Substitutions in a nanobody against an Smr domain-containing protein

The target, an Smr domain-containing protein from Dielma fastidiosa: MRKTIDLHGCLTSQAKAYLLKTLDSCPSSVSELVVIHGSNHGDKLAQLVRKQIKHPRISKIFLTMNPGETILELKAVKTGIKK

The starting nanobody: QVQLQESGGGLVQAGGSLRLSCAASERLDSFSIVGWFRQGPGKEREFAAAINWFFGRTYYADSVKGRFTISRDNDKNTVYLQMNSLKPDDTAVYYCAASLDDILRRFERGEGDDYWGQGTQVTVSS

The predicted pose of the binder on its target:
Amino acid sequence: MRKTIDLHGCLTSQAKAYLLKTLDSCPSSVSELVVIHGSNHGDKLAQLVRKQIKHPRISKIFLTMNPGETILELKAVKTGIKK
Amino acid sequence: QVQLQESGGGLVQAGGSLRLSCAASERLDSFSIVGWFRQGPGKEREFAAAINWFFGRTYYADSVKGRFTISRDNDKNTVYLQMNSLKPDDTAVYYCAASLDDILRRFERGEGDDYWGQGTQVTVSS
Repeated sequence: MRKTIDLHGCLTSQAKAYLLKTLDSCPSSVSELVVIHGSNHGDKLAQLVRKQIKHPRISKIFLTMNPGETILELKAVKTGIKK
Repeated sequence: QVQLQESGGGLVQAGGSLRLSCAASERLDSFSIVGWFRQGPGKEREFAAAINWFFGRTYYADSVKGRFTISRDNDKNTVYLQMNSLKPDDTAVYYCAASLDDILRRFERGEGDDYWGQGTQVTVSS
């Protein structure tokens, strides 16, 4: 199952809080989180999602042909794997 | 499987008020957008109001703006629709809906794979 969130218009701190809360509350049935963050001026949101975010649910980070989005592959099991 | 259950519908005179509630079998904070649609007699279902669960931002159809207020209570796992200054044209079945996606325009069109309640009837008499 896939979930999508959109970080456009967020301050970087708001986007981080939203992304972390989403990962915390995301049902185990969701295997991919699609994060829309844009690619216009500045890439702070893209860097946050792709380089800076740390969360135990994330197994892989995928780029797509759309530079304004990132896909986070999520772990299928809530085992508390390294944070 | 997500189950949504609306309550609070009924008969009210024009100018009156009602408050609708929607309870969920799953945590509503696992959704991005929760909102209300309505379907009047002989009409297609239309968007009424939505709330982004994390930020608490609210959105309204023009036809209800200023009269309806959507709100949430995360502790009670409930979303509300306060309807004031009701008109006969507000007569409809009101549906609660929830989306995993926070793409507002998709939600407003009712075209996503969203979760829906069974509806509650609101009737506004002259």

The target site spans strand residues M1 to D6 and I36, helix residues Y18, K21, T22 and S25, and loop residues G9, C10 and P27. The nanobody's CDR1 lies near K3, K21 and P27, its CDR2 meets the helix, and its CDR3 runs along the first strand. Numbering is sequential along each chain, with no antibody scheme.

All structures and binding effects here are computed, and none is measured. Each mutant is built on the running best, initially the starting nanobody, and compared with it. Substitutions are always in the binder and carry forward only where stated.

Mutant 1. F55 in CDR2 rests against target C10 and Y18. What does F55L do? Prediction: binding is about unchanged. Leucine keeps both neighbors and reaches target Q14, so an aromatic ring seems unnecessary. Hydrogen bonds appear from binder S32 and L100 to the target T4 backbone and from binder N52 to target Y18, without a net gain.

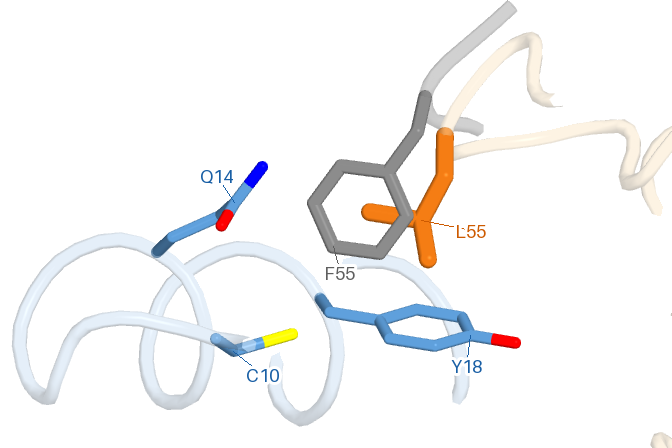
F55L beside target C10, Q14 and Y18, with the old side chain gray, the new one orange and target residues blue. Only one of the repeated predictions is pictured each time, with dashes for its possible hydrogen bonds; the text goes by what most predictions agree on, which may be fewer bonds.

Mutant 2. S30 in CDR1 touches target P27 and makes a backbone hydrogen bond to target K3. How does S30G fare? Prediction: computed binding goes up, and this becomes the running best. Glycine keeps the bond, while binder L100 now contacts P27. Removing the side chain may let the loop settle more comfortably in a tight space.

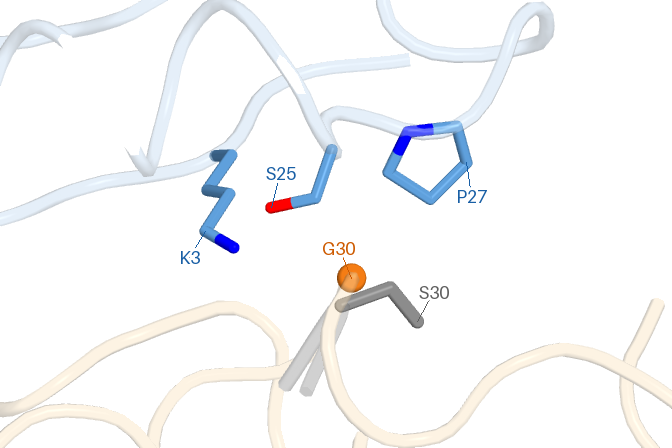
S30G with target K3, S25 and P27.

Mutant 3. I103 in CDR3 only grazes target T4 and I36. What follows from I103R? Prediction: predicted affinity increases, and R103 carries forward. Arginine lies against I36, probably helped by its longer reach. Binder L100 gains a backbone hydrogen bond with target T4, while binder D101 loses its hydrogen bonds to that residue.

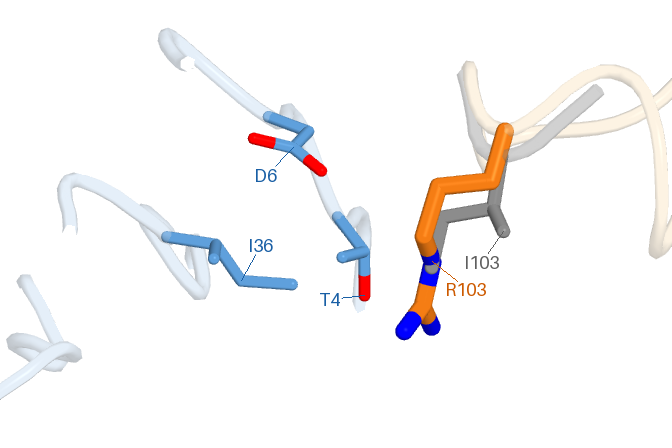
I103R with target T4, D6 and I36.

Mutant 4. In CDR2, F54 contacts target A17, Y18 and K21, and F55 contacts Y18. What happens with F54I and F55L together? Prediction: the pair comes out ahead and joins the running best. I54 trades A17 for target T22, and L55 stays on Y18. Binder S32 and N52 form the hydrogen bonds seen in mutant 1, binder D29 settles against target S25, and binder L100 loses a contact with target V30. Smaller aliphatic groups may fit the helix better. F55L was neutral earlier, which hints at F54I, but that substitution is never tested alone.

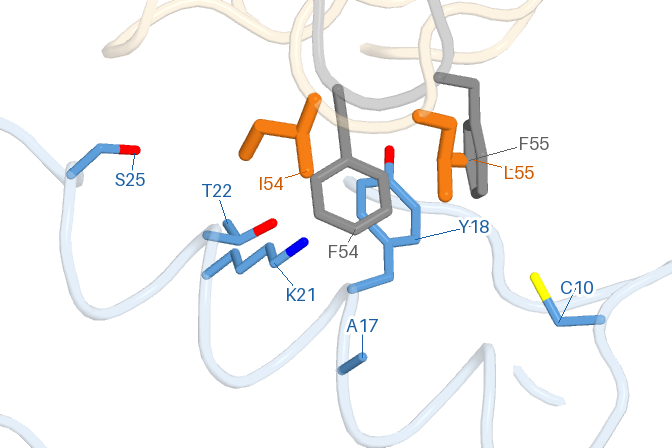
F54I and F55L with target C10, A17, Y18, K21, T22 and S25.

Mutant 5. In CDR3, D101 leans on target T4 and R103 on target I36. What is the effect of D101S with R103A? Prediction: computed binding goes down sharply. Serine only brushes T4, alanine has no stable partner, and the bond from binder S32 to T4 disappears. Shorter side chains probably leave this patch poorly covered, though neither substitution can be blamed alone.

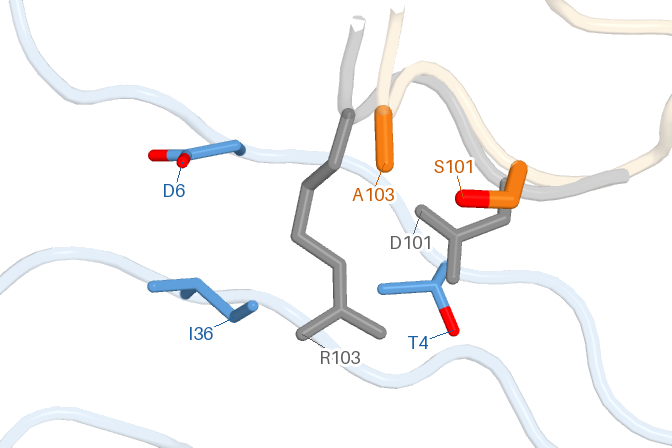
D101S and R103A with target T4, D6 and I36.

Mutant 6. D102 in CDR3 touches target I5 and D6 and hydrogen-bonds to target Y18 and the backbone of T4 and D6. How does D102N compare? Prediction: it is predicted to impair binding. Asparagine retains all these contacts, although the bond from binder S32 to T4 goes. Since the shape hardly changes, the negative charge may matter: a carboxylate generally accepts hydrogen bonds more strongly than an amide.

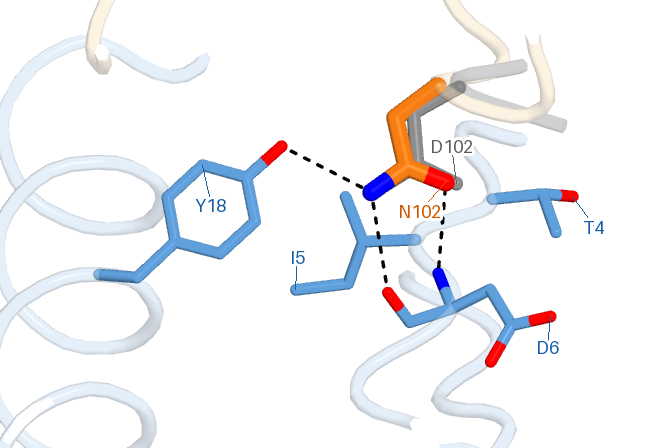
D102N with target T4, I5, D6 and Y18.

Mutant 7. I54 sits against target Y18, K21 and T22. What does I54P do? Prediction: predicted affinity decreases greatly. Proline still meets Y18 and K21, adding a backbone hydrogen bond to K21, but it loses T22, and binder S32 loses its bond to target T4. The rigid ring probably constrains CDR2 and covers less of the helix.

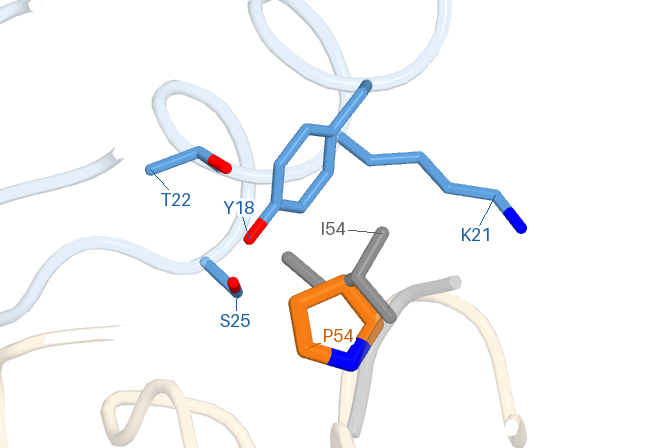
I54P with target Y18, K21, T22 and S25.

Mutant 8. L55 lies against target Y18. What comes of the polar substitution L55Q? Prediction: computed binding stays about level. Glutamine also lies on Y18, so strong hydrophobicity appears optional here. The bond from binder S32 to target T4 is lost again, which suggests that its loss alone cannot explain the earlier declines.

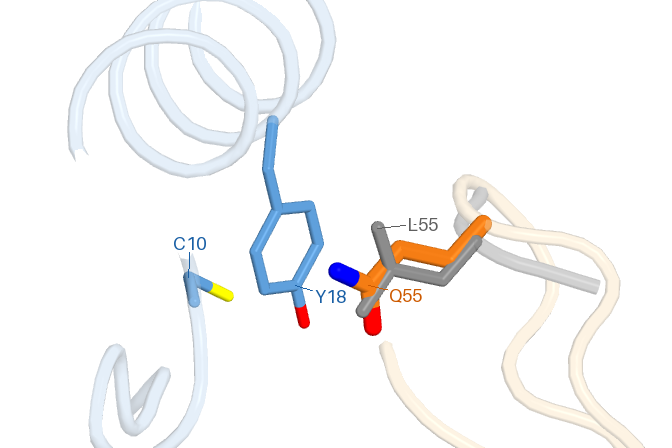
L55Q with target C10 and Y18.

Mutant 9. N52 in CDR2 hydrogen-bonds to target Y18. How does N52Q fare? Prediction: it comes out behind. Glutamine makes no lasting contact with the target. Its amide is the same, but the extra methylene probably moves it out of position for the bond.

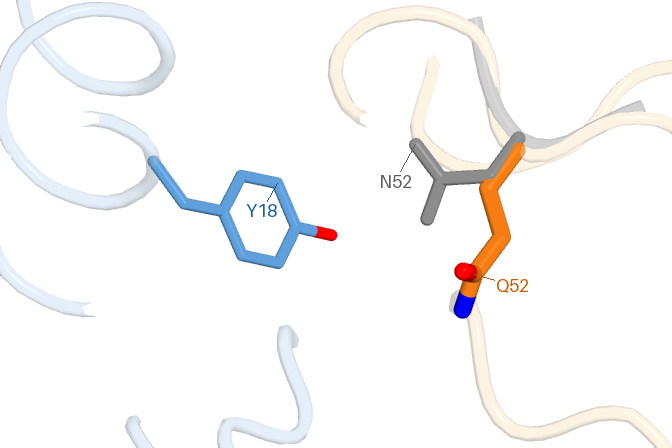
N52Q with target Y18.

Mutant 10. F31 in CDR1 makes only glancing contact with target K3. What does F31L do? Prediction: there is no clear change in predicted affinity. Leucine is just as loosely engaged with K3, so this side chain probably contributes little to the interface.

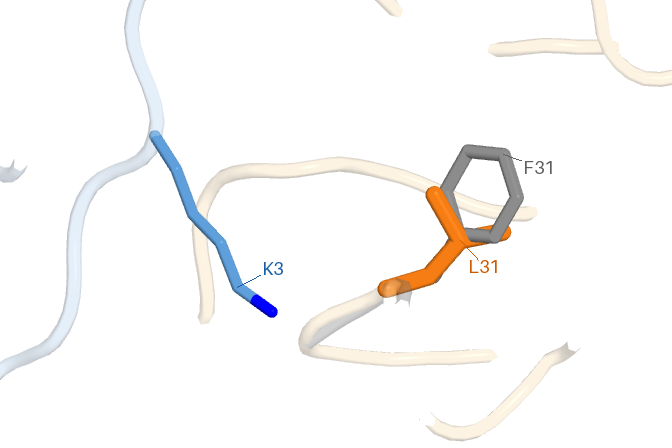
F31L with target K3.

Mutant 11. L55, the neighbor of target Y18, changes again. What is the effect of L55M? Prediction: the mutant draws about even with the running best. Methionine keeps the Y18 contact, while binder S32 loses its bond to target T4. Like glutamine, it is flexible and can probably adapt to the tyrosine ring.

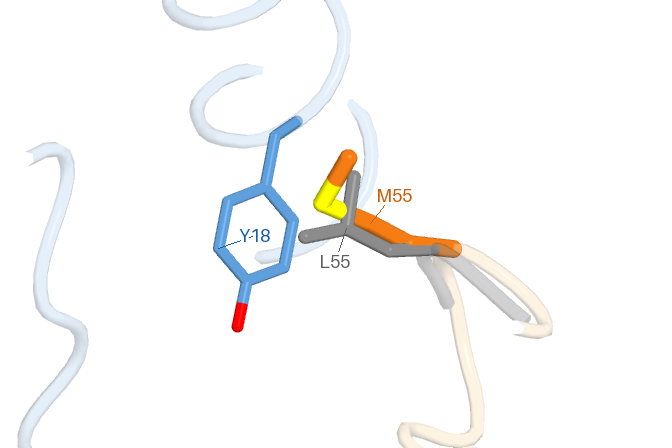
L55M with target Y18.

Mutant 12. L100 in CDR3 contacts target M1 and K3 and pairs its backbone with that of target T4. What follows from L100Y? Prediction: computed binding holds roughly steady. Tyrosine preserves these contacts and extends to target P27. There seems to be room for a ring, but little reward for it.

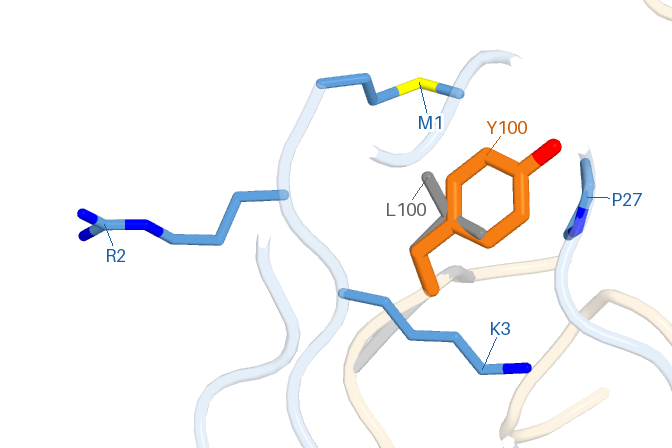
L100Y with target M1, R2, K3 and P27.

Mutant 13. D102 links target Y18 with the target strand from T4 to D6. How does D102Q compare? Prediction: it is predicted to diminish binding. Glutamine keeps the hydrogen bonds and also presses against Y18, and binder L100 regains target V30. The contacts do not explain the decline, but both amides fall short of aspartate, consistent with a role for charge.

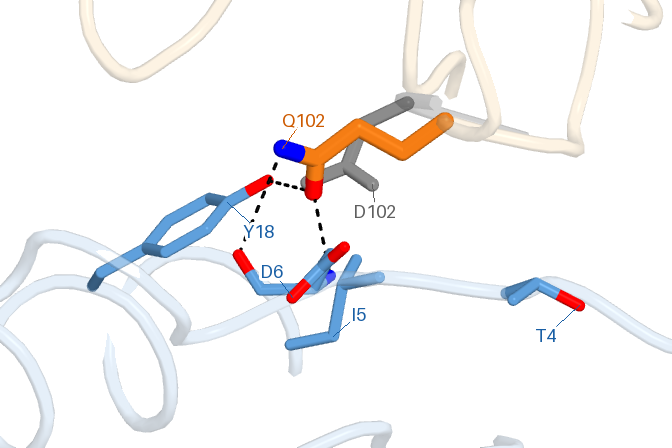
D102Q with target T4, I5, D6 and Y18.

Mutant 14. G30 makes a backbone hydrogen bond to target K3. What happens with G30V? Prediction: the mutant comes out far behind. Valine keeps the bond and touches target M1 and P27, but binder D29 loses its hold on target S25, and binder I54 leaves target T22. Bulk here probably shifts the nanobody against the helix, which fits glycine also outperforming serine.

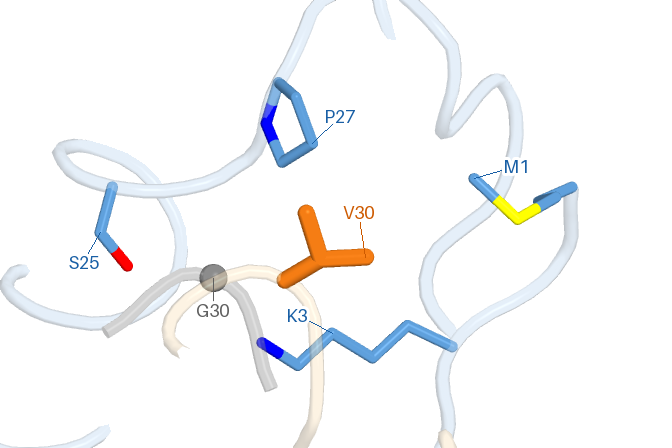
G30V with target M1, K3, S25 and P27.

Mutant 15. Binder R27 in CDR1 has no stable target contact, and binder D101 rests on target T4. What do R27V and D101Y do together? Prediction: predicted affinity decreases steeply. Valine meets target P27, while tyrosine only skims T4. Backbone bonding to target K3 passes from binder G30 to D29 and F31, D29 loses its hydrogen bond to target S25, and binder I54 loses target T22. CDR1 appears to be repositioned, but the effects of the two substitutions cannot be separated.

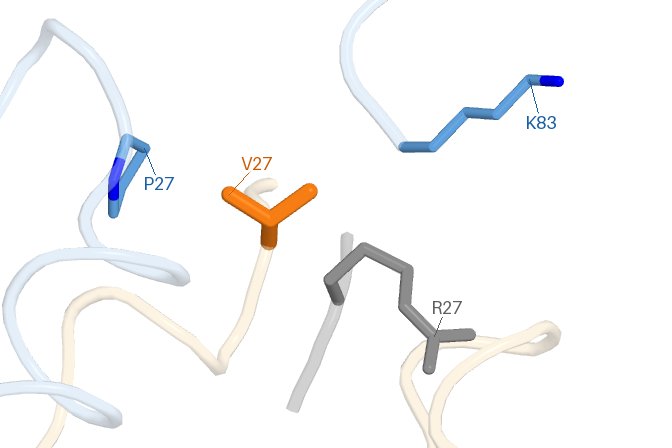
R27V with target P27 and K83.

Mutant 16. L55 contacts target Y18. How does its isomer fare in L55I? Prediction: computed binding goes down. Isoleucine still touches Y18, but binder I54 loses target T22 and binder S32 loses its bond to target T4. Branching next to the backbone, absent from phenylalanine, leucine, glutamine and methionine, may disturb the loop.

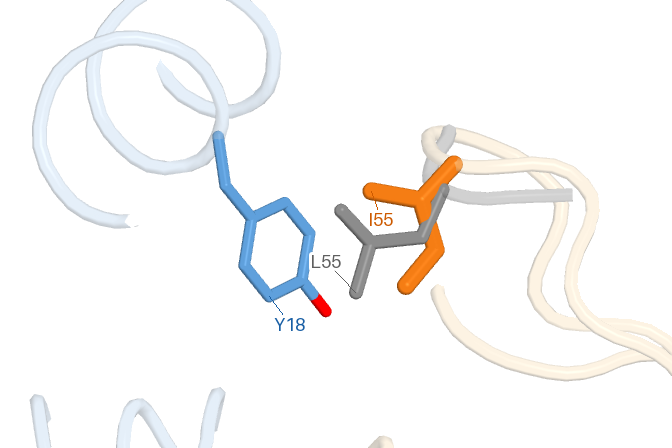
L55I with target Y18.

Mutant 17. Starting again from L55 against target Y18, what does L55P do? Prediction: it is predicted to impair binding severely. Proline makes no steady contact, binder N52 and S32 lose their hydrogen bonds, and binder D29 sits less closely on target S25. With a constrained backbone and no amide hydrogen, proline probably distorts CDR2.

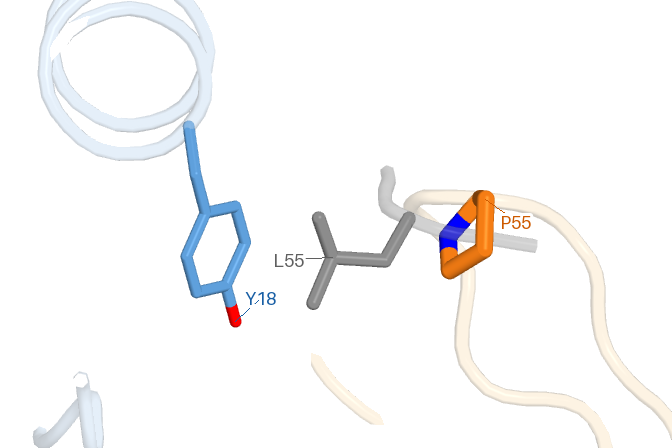
L55P with target Y18.

The overall best is mutant 4, which carries S30G, F54I, F55L and I103R. Its interface is modelled with confidence, and its predicted binding is far better than that of the starting nanobody.

Its sequence: QVQLQESGGGLVQAGGSLRLSCAASERLDGFSIVGWFRQGPGKEREFAAAINWILGRTYYADSVKGRFTISRDNDKNTVYLQMNSLKPDDTAVYYCAASLDDRLRRFERGEGDDYWGQGTQVTVSS

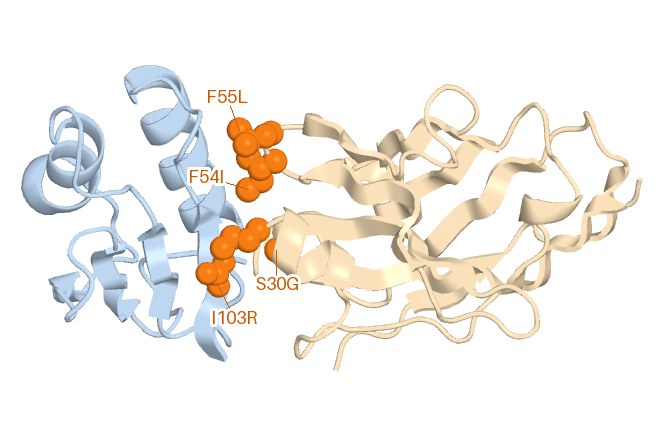
The final complex, with the target pale blue, the binder pale orange and the side chains that differ from the start as orange spheres.

What does this target want from a binder? Along the target's first strand, the predictions favor backbone pairing with T4 through binder positions 100 and 102. They prefer aspartate at 102, which also bonds to target Y18, and accept leucine or tyrosine at 100. Arginine at 103 is favored over isoleucine beside target I36. Keeping D101 is the cautious choice, although it is only changed alongside other residues.

On the target helix, the predictions favor asparagine at binder position 52 to bond with Y18, and isoleucine at 54, tested together with L55, to cover Y18, K21 and T22. Position 55 accepts varied side chains that reach Y18 without branching next to the backbone. In CDR1, glycine is favored at 30, with D29 lying against target S25, while position 31 tolerates leucine.

The predictions argue against bulk at binder position 30, glutamine at 52, proline at 54 or 55, isoleucine at 55, amides at 102, and shortening 101 and 103 together.